The target was the ribonuclease VapC from Actinomycetota.

Target sequence: MILDASVGVEIAVGSEAGRRALKRLSDNVFVPELFYAEVPSILRRLVALKKLSVKQADAAHECISGLAFTALPVHHLQSEIWRLSTMVSAYDAHYVVLARETDMVLLTCDRRLATHRRLGISCELIDN

Starting minibinder: SEEENENLIKKIEYALEDIARIIEKVKDTVEAGDSKAAKEKIKILLKYIGKLLEIIEELKKALN

Predicted starting complex, target first:
């Protein structure tokens, strides 16, 4: 399965949704390389918004960094990412093209992404 | 067009680079002795190779 950054953050912070996501994970979990830039960016934003302490963000980053996800390249799919960015964010398009390429289920906390009927992917919502 | 052909050739080059990076991940997994994880990565590798063949077929059509 493919894991989007929203689910990665929930796992990293140990939320109830994150714990449900962990139980749902397959033995082998894949992410686009962007995941490892996007999750730290979100964690730092949550600190700036005072939704996490620095200590909590440090622990969350250690948690997600300790999980053995496989990062996959999507450089050959950049034109497809660009075209998809008219329907979803460019960040989300990285996850969508990877799910299309691999025929894997995308796990997300984003209801709009999970209910989108035109992306040609299998998508599963982790309700948070 | 000549621009279209050049763009397809560039996509082929990128696909080869991406495939090489997946092969490194397969190699690392085999060396770690995790045959199940290696087989999963090989399935992904085959998907990436399939995409490369599609791009090559597009170039072949564009040259005709």
């Amino acid at each position: 399965m493919i894991l989007d950054a929203s689910v990665g953050v929930e796992i990293a912070v140990g939320s109830e949704a994150g714990r449900r996501a962990l139980k749902r994970l397959s033995d082998n979990v894949f992410v686009p390389e962007l995941f490892y830039a996007e999750v730290p960016s979100i964690l730092r934003r949550l600190v700036a918004l005072k939704k996490l302490s620095v200590k909590q963000a440090d622990a969350a980053h250690e948690c997600i960094s300790g999980l053995a996800f496989t990062a996959l390249p999507v450089h050959h799919l950049q034109s497809e990412i660009w075209r998809l960015s008219t329907m979803v964010s460019a960040y989300d398009a990285h996850y969508v093209v990877l799910a299309r390429e691999t025929d894997m289920v995308l796990l997300t906390c984003d209801r709009r992404l999970a209910t989108h009927r035109r992306l040609g992917i299998s998508c599963e919502l982790i309700d948070n | 067009s000549e621009e279209e052909n050049e763009n397809l050739i560039k996509k082929i080059e990128y696909a080869l680079e991406d495939i090489a990076r997946i092969i490194e991940k397969v190699k690392d997994t085999v060396e770690a002795g995790d045959s199940k994880a290696a087989k999963e990565k090989i399935k992904i590798l085959l998907k990436y190779i399939g995409k490369l063949l599609e791009i090559i077929e597009e170039l072949k059509k564009a040259l005709n």

Every structure here, and every gain, loss or lack of change, was estimated by computation rather than measured.

The first step, I44V, was predicted to be beneficial and became the running best. On the binder's second helix, I44 had packed against the target's F30, L72 and M104. Valine kept the two strand residues, F30 and L72, and gave up M104, while the binder's I22 picked up a contact with L72. Removing one carbon may have let the helices settle more comfortably on this hydrophobic patch.

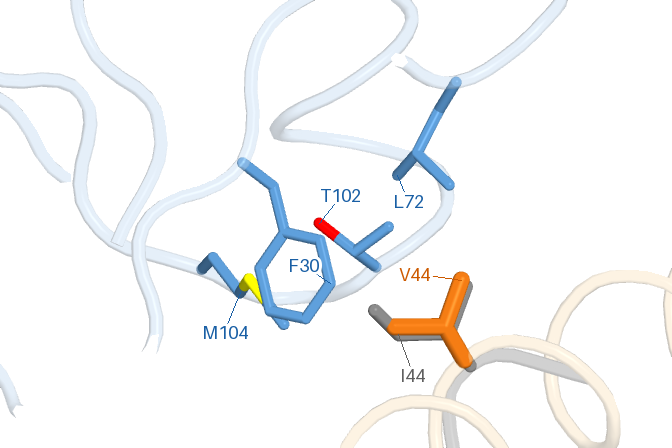
I44V beside the target's F30, L72, T102 and M104, with the old side chain gray, the new one orange and target residues blue. Here and below, any dashes link polar atoms that lie close in one sampled model; some don't hold up in repeat predictions, and the text doesn't count them.

N5A was neutral in the model and was not kept. Neither side chain made a steady contact with the target from this spot early in the first helix.

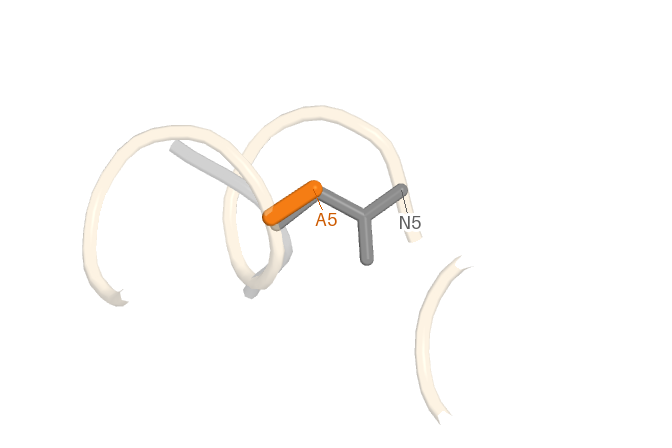
N5A, with no target residue near enough to draw.

With V44L, the modelled interaction became much weaker, and valine stayed. V44 had rested on the target's F30 and L72, whereas the leucine variant could not be placed with confidence. Leucine is the same size as the original isoleucine but branches farther from the backbone, so shape probably mattered here as well as volume.

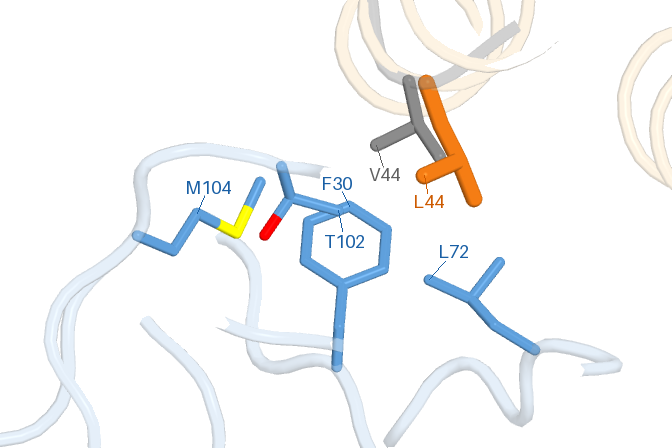
V44L laid onto the earlier pose, near the target's F30, L72, T102 and M104.

E2K made no appreciable difference to the prediction and was left out. The charge reversal fell at the binder's N-terminus, where neither residue engaged the target.

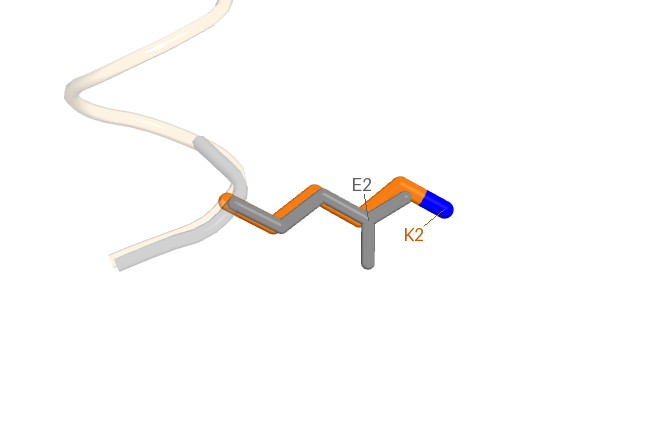
E2K, with no target residue within drawing range.

D18H brought a large predicted loss. From the first helix, D18 had packed against the target's P73, H75 and H76, hydrogen bonding to the backbone of both histidines and making a further bond to H76. These histidines begin a target helix, where exposed backbone NH groups generally welcome a carboxylate. The bulkier, mostly neutral histidine probably could not fill that role, and no reliable pose emerged.

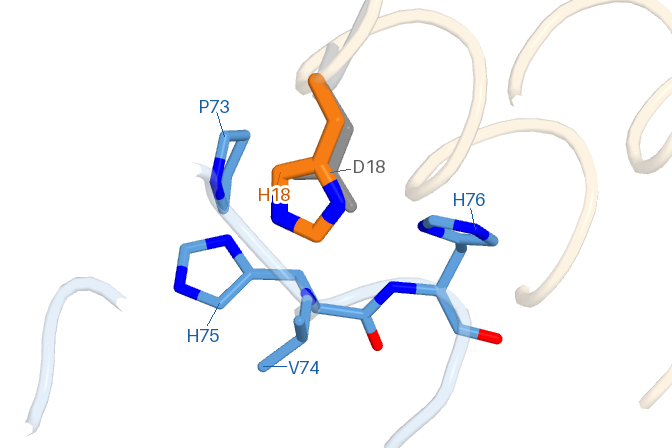
D18H superposed on the earlier pose, with the target's P73, V74, H75 and H76.

The more conservative D18N was also far inferior by the score, and its placement was uncertain. Asparagine has nearly the shape of aspartate, but it lacks the charge and trades an accepting oxygen for a donating NH2. That suggested the target's H75 and H76 needed the carboxylate itself.

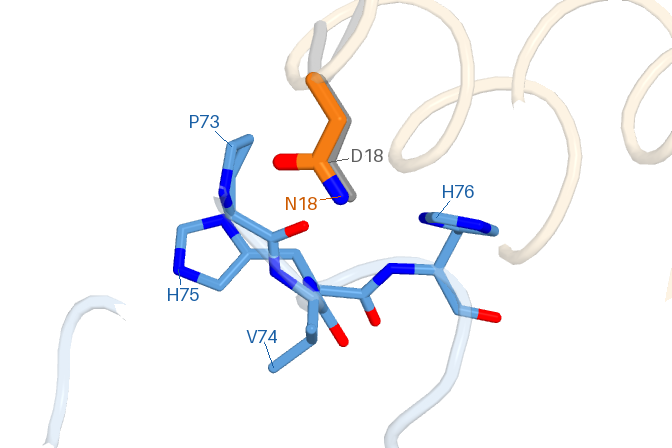
D18N on the earlier pose, next to the target's P73, V74, H75 and H76.

D18Y left the binder much less likely to bind, by the model, with no dependable pose. A large, uncharged ring was presumably a poor substitute for a short acid held against the target's backbone.

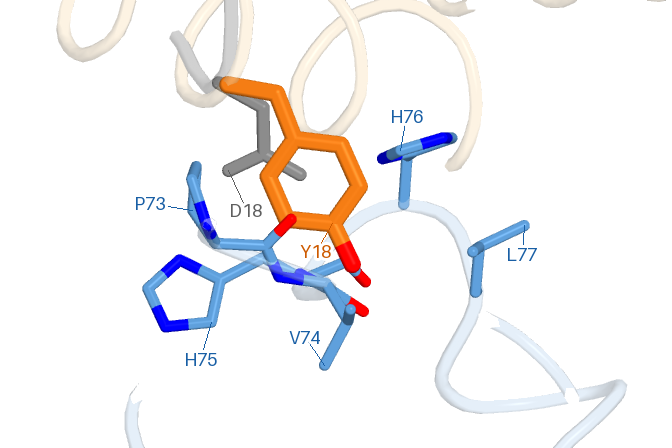
D18Y overlaid on the earlier pose, with the target's P73 through L77.

D18T was predicted to be strongly deleterious too, and gave no convincing placement. Threonine is small and polar, but a single hydroxyl was unlikely to reproduce the bonds of two charged oxygens. The running best retained D18.

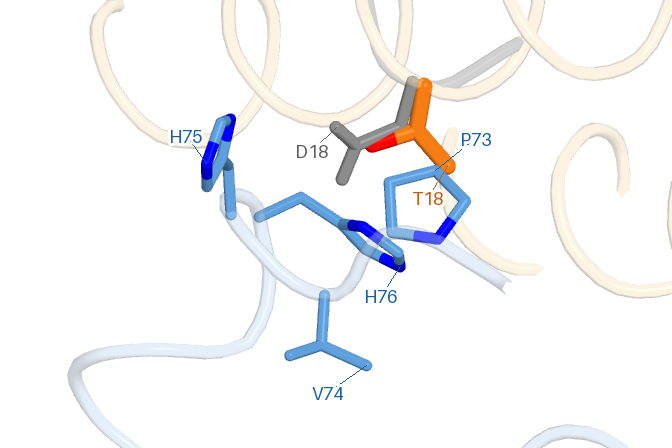
D18T set on the earlier pose, beside the target's P73, V74, H75 and H76.

E40Y sharply weakened the modelled interaction and was dropped. E40, a turn before V44 on the second helix, had packed against N28 on a target strand. The ring may have been too bulky for that space, though without a trustworthy pose no clash could be established.

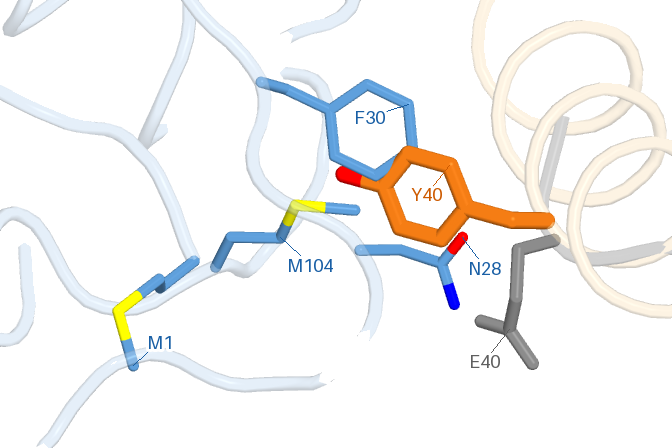
E40Y laid onto the earlier pose, among the target's M1, N28, F30 and M104.

Y14R produced a large predicted loss and was discarded. Arginine still lay against the target's H75 and H76, as tyrosine had from the first helix. Elsewhere, the binder's K41 gained a hydrogen bond to the target's T70, and its I22 lost touch with L72. These shifts did not readily explain so large a drop, but a flexible cation may suit two histidines less well than an aromatic ring does.

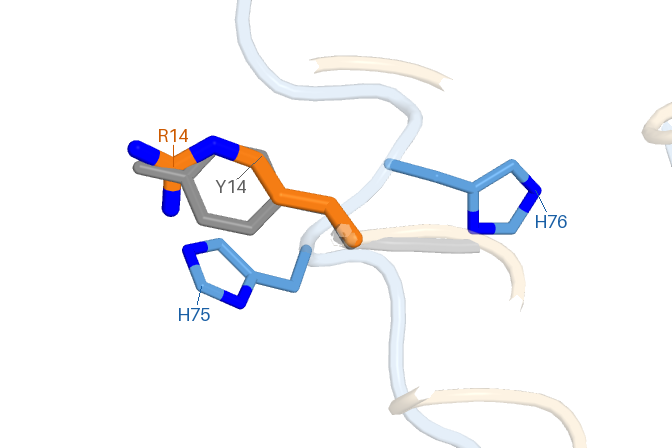
Y14R against the target's H75 and H76.

R21K was superior by the score and became the running best. Like arginine, lysine reached from the first helix to form a salt bridge with the target's E33 and pack on P73. The unchanged contacts offered no explanation for the gain.

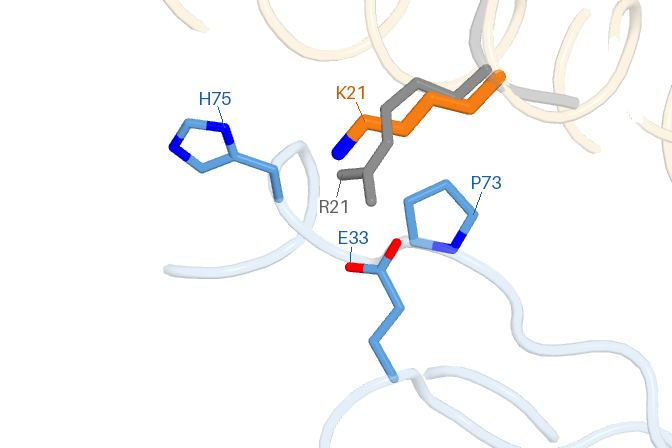
R21K with the target's E33, P73 and H75.

The predicted effect of A62E was neutral, so alanine remained. Neither residue held a contact with the target from the end of the second helix. The binder's K11 came close to the like-charged target residue R83, at no evident cost.

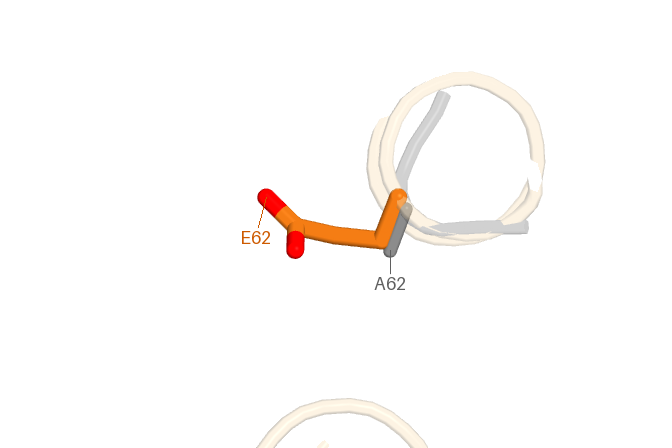
A62E, with no target residue close enough to show.

The next step, A15M+K36L+E40W+K51G, was predicted to be strongly deleterious and was not carried forward. M15 still packed on the target's H76, and W40 on N28. However, L36 lost the salt bridge to the target's D27, while G51 lost the one to E80 and only grazed E101. The binder's K21 also let go of E33, and its Y48 stopped packing on P73. Lost charge pairs, a bulky ring at position 40 and a helix-weakening glycine were all plausible causes that this step could not separate.

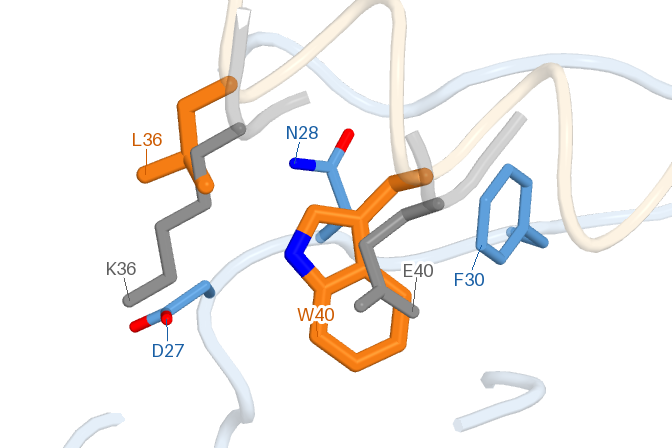
E40W and K36L near the target's D27, N28 and F30.

Y14S made binding less likely in the model, and tyrosine was retained. Serine still touched the target's H75 and H76, and the binder's D18 even gained a hydrogen bond to H75. Since both serine and arginine fell short, the broad aromatic face of tyrosine probably provided better packing on the histidines.

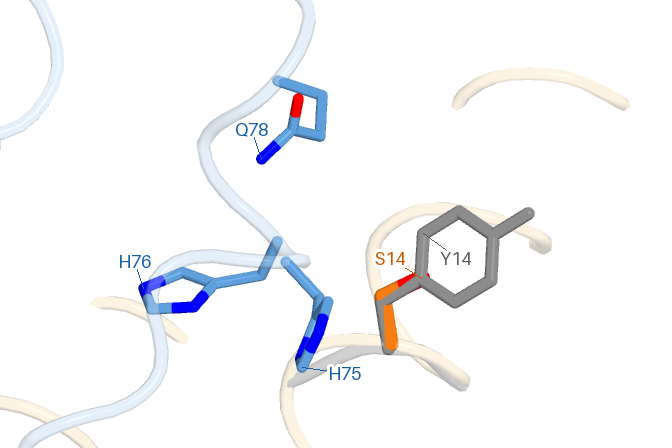
Y14S beside the target's H75, H76 and Q78.

With E40A, the modelled interaction grew stronger, and the replacement joined the running best. Alanine kept the contact with the target's N28, and farther along the second helix the binder's Y48 gained packing on the target's L98. Taken with the tyrosine result, this suggested that a small side chain let the helix sit more snugly. Alanine's preference for helices may also have helped.

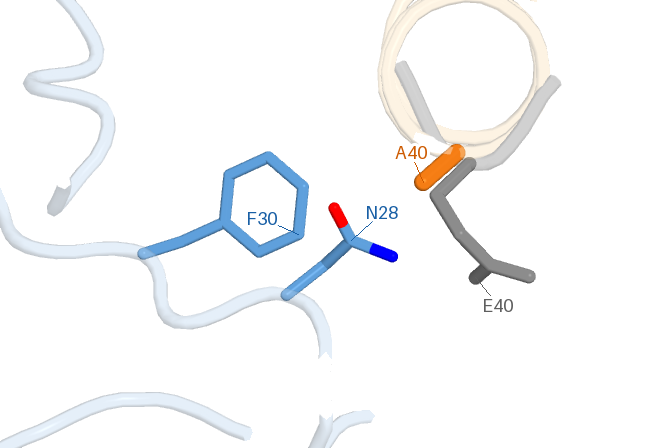
E40A next to the target's N28 and F30.

K11S+A15E+K41M+Y48W was far inferior by the score and was set aside. In the running best, K11 had formed a salt bridge with the target's E80, A15 had packed on H76, and K41 on T70. Y48 had hydrogen bonded to the backbone of P73 while packing on P73, H76 and L98. The variant had no well-defined pose. Losing the salt bridge or the tyrosine hydroxyl, or crowding H76, might each have hurt, but no single replacement could be blamed.

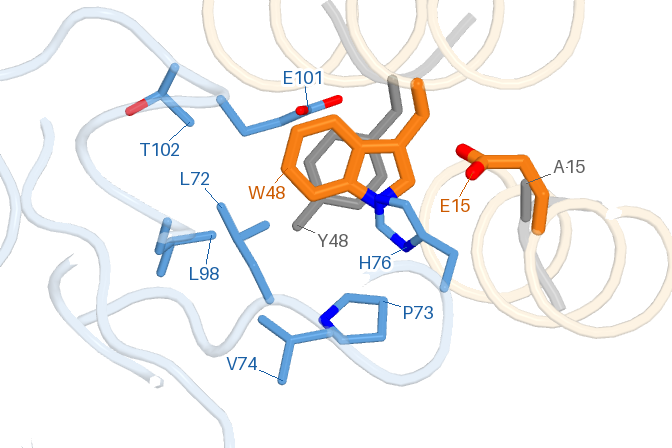
Y48W and A15E on the earlier pose's stretch of target, showing L72, P73, V74, H76, L98, E101 and T102.

I22V+K25L+T29S+K61E gave a predicted gain and became the running best. On the first helix, V22 kept the packing on the target's P73, while L25 exchanged lysine's hydrogen bond to the backbone of A71 for packing on T70. Positions 29 and 61 had no lasting target contact before or after. The binder's A40 and K41 both gained the target's F30, and its K51 gained H76. A closer fit along the strands was a reasonable reading, although the credit belonged to the group.

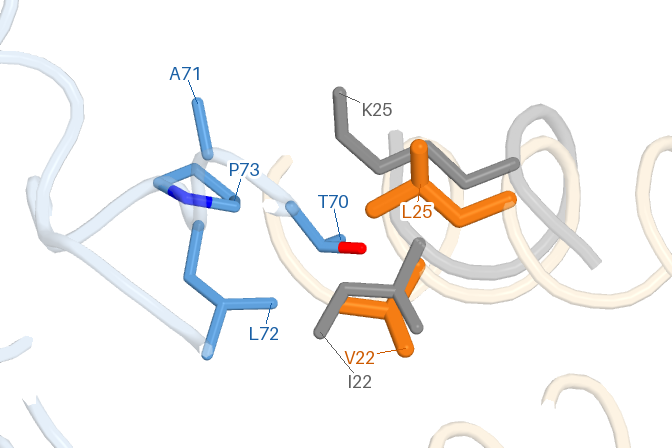
K25L and I22V along the target's T70, A71, L72 and P73.

That design was the best overall. It carried R21K+I22V+K25L+T29S+E40A+I44V+K61E, had a confidently modelled interface and was predicted to be far superior to the start.

Final minibinder: SEEENENLIKKIEYALEDIAKVIELVKDSVEAGDSKAAKAKIKVLLKYIGKLLEIIEELKEALN

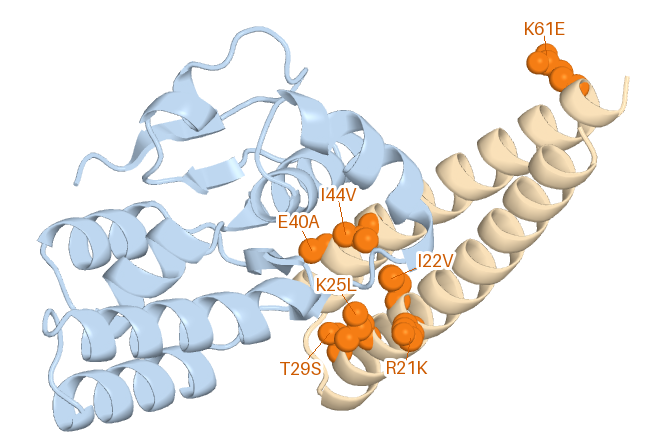
The final complex, with the target pale blue, the binder pale orange and side chains that differ from the start as orange spheres.

The predictions favored a binder with aspartate at position 18, hydrogen bonded to the target's H75 and H76, and tyrosine at 14 packed against the same pair. Every replacement tried at either position was a predicted loss, even asparagine for aspartate. Facing the target's N28, F30 and L72, they favored compact side chains, with alanine at 40 and valine at 44, and argued against an aromatic ring at 40 or leucine at 44. Lysine was preferred to arginine at 21, although the final model kept only its packing on P73.

The other interface positions were tested only in groups, or not at all, so their support was weaker. The binder's A15, V22 and L25 packed on the target's H76, P73 and T70, respectively, and Y48 bonded to the P73 backbone while touching H76 and L98. The binder's K41 and K47 added packing, and its other lysines met the target's acids: K11 with E80, K36 with D27, and K51 with E80 and E101. Both combinations that removed some of those charge pairs fared much worse in the model, so keeping them was the cautious choice. The replacements tried at binder positions 2, 5 and 62, away from the target, offered no predicted benefit.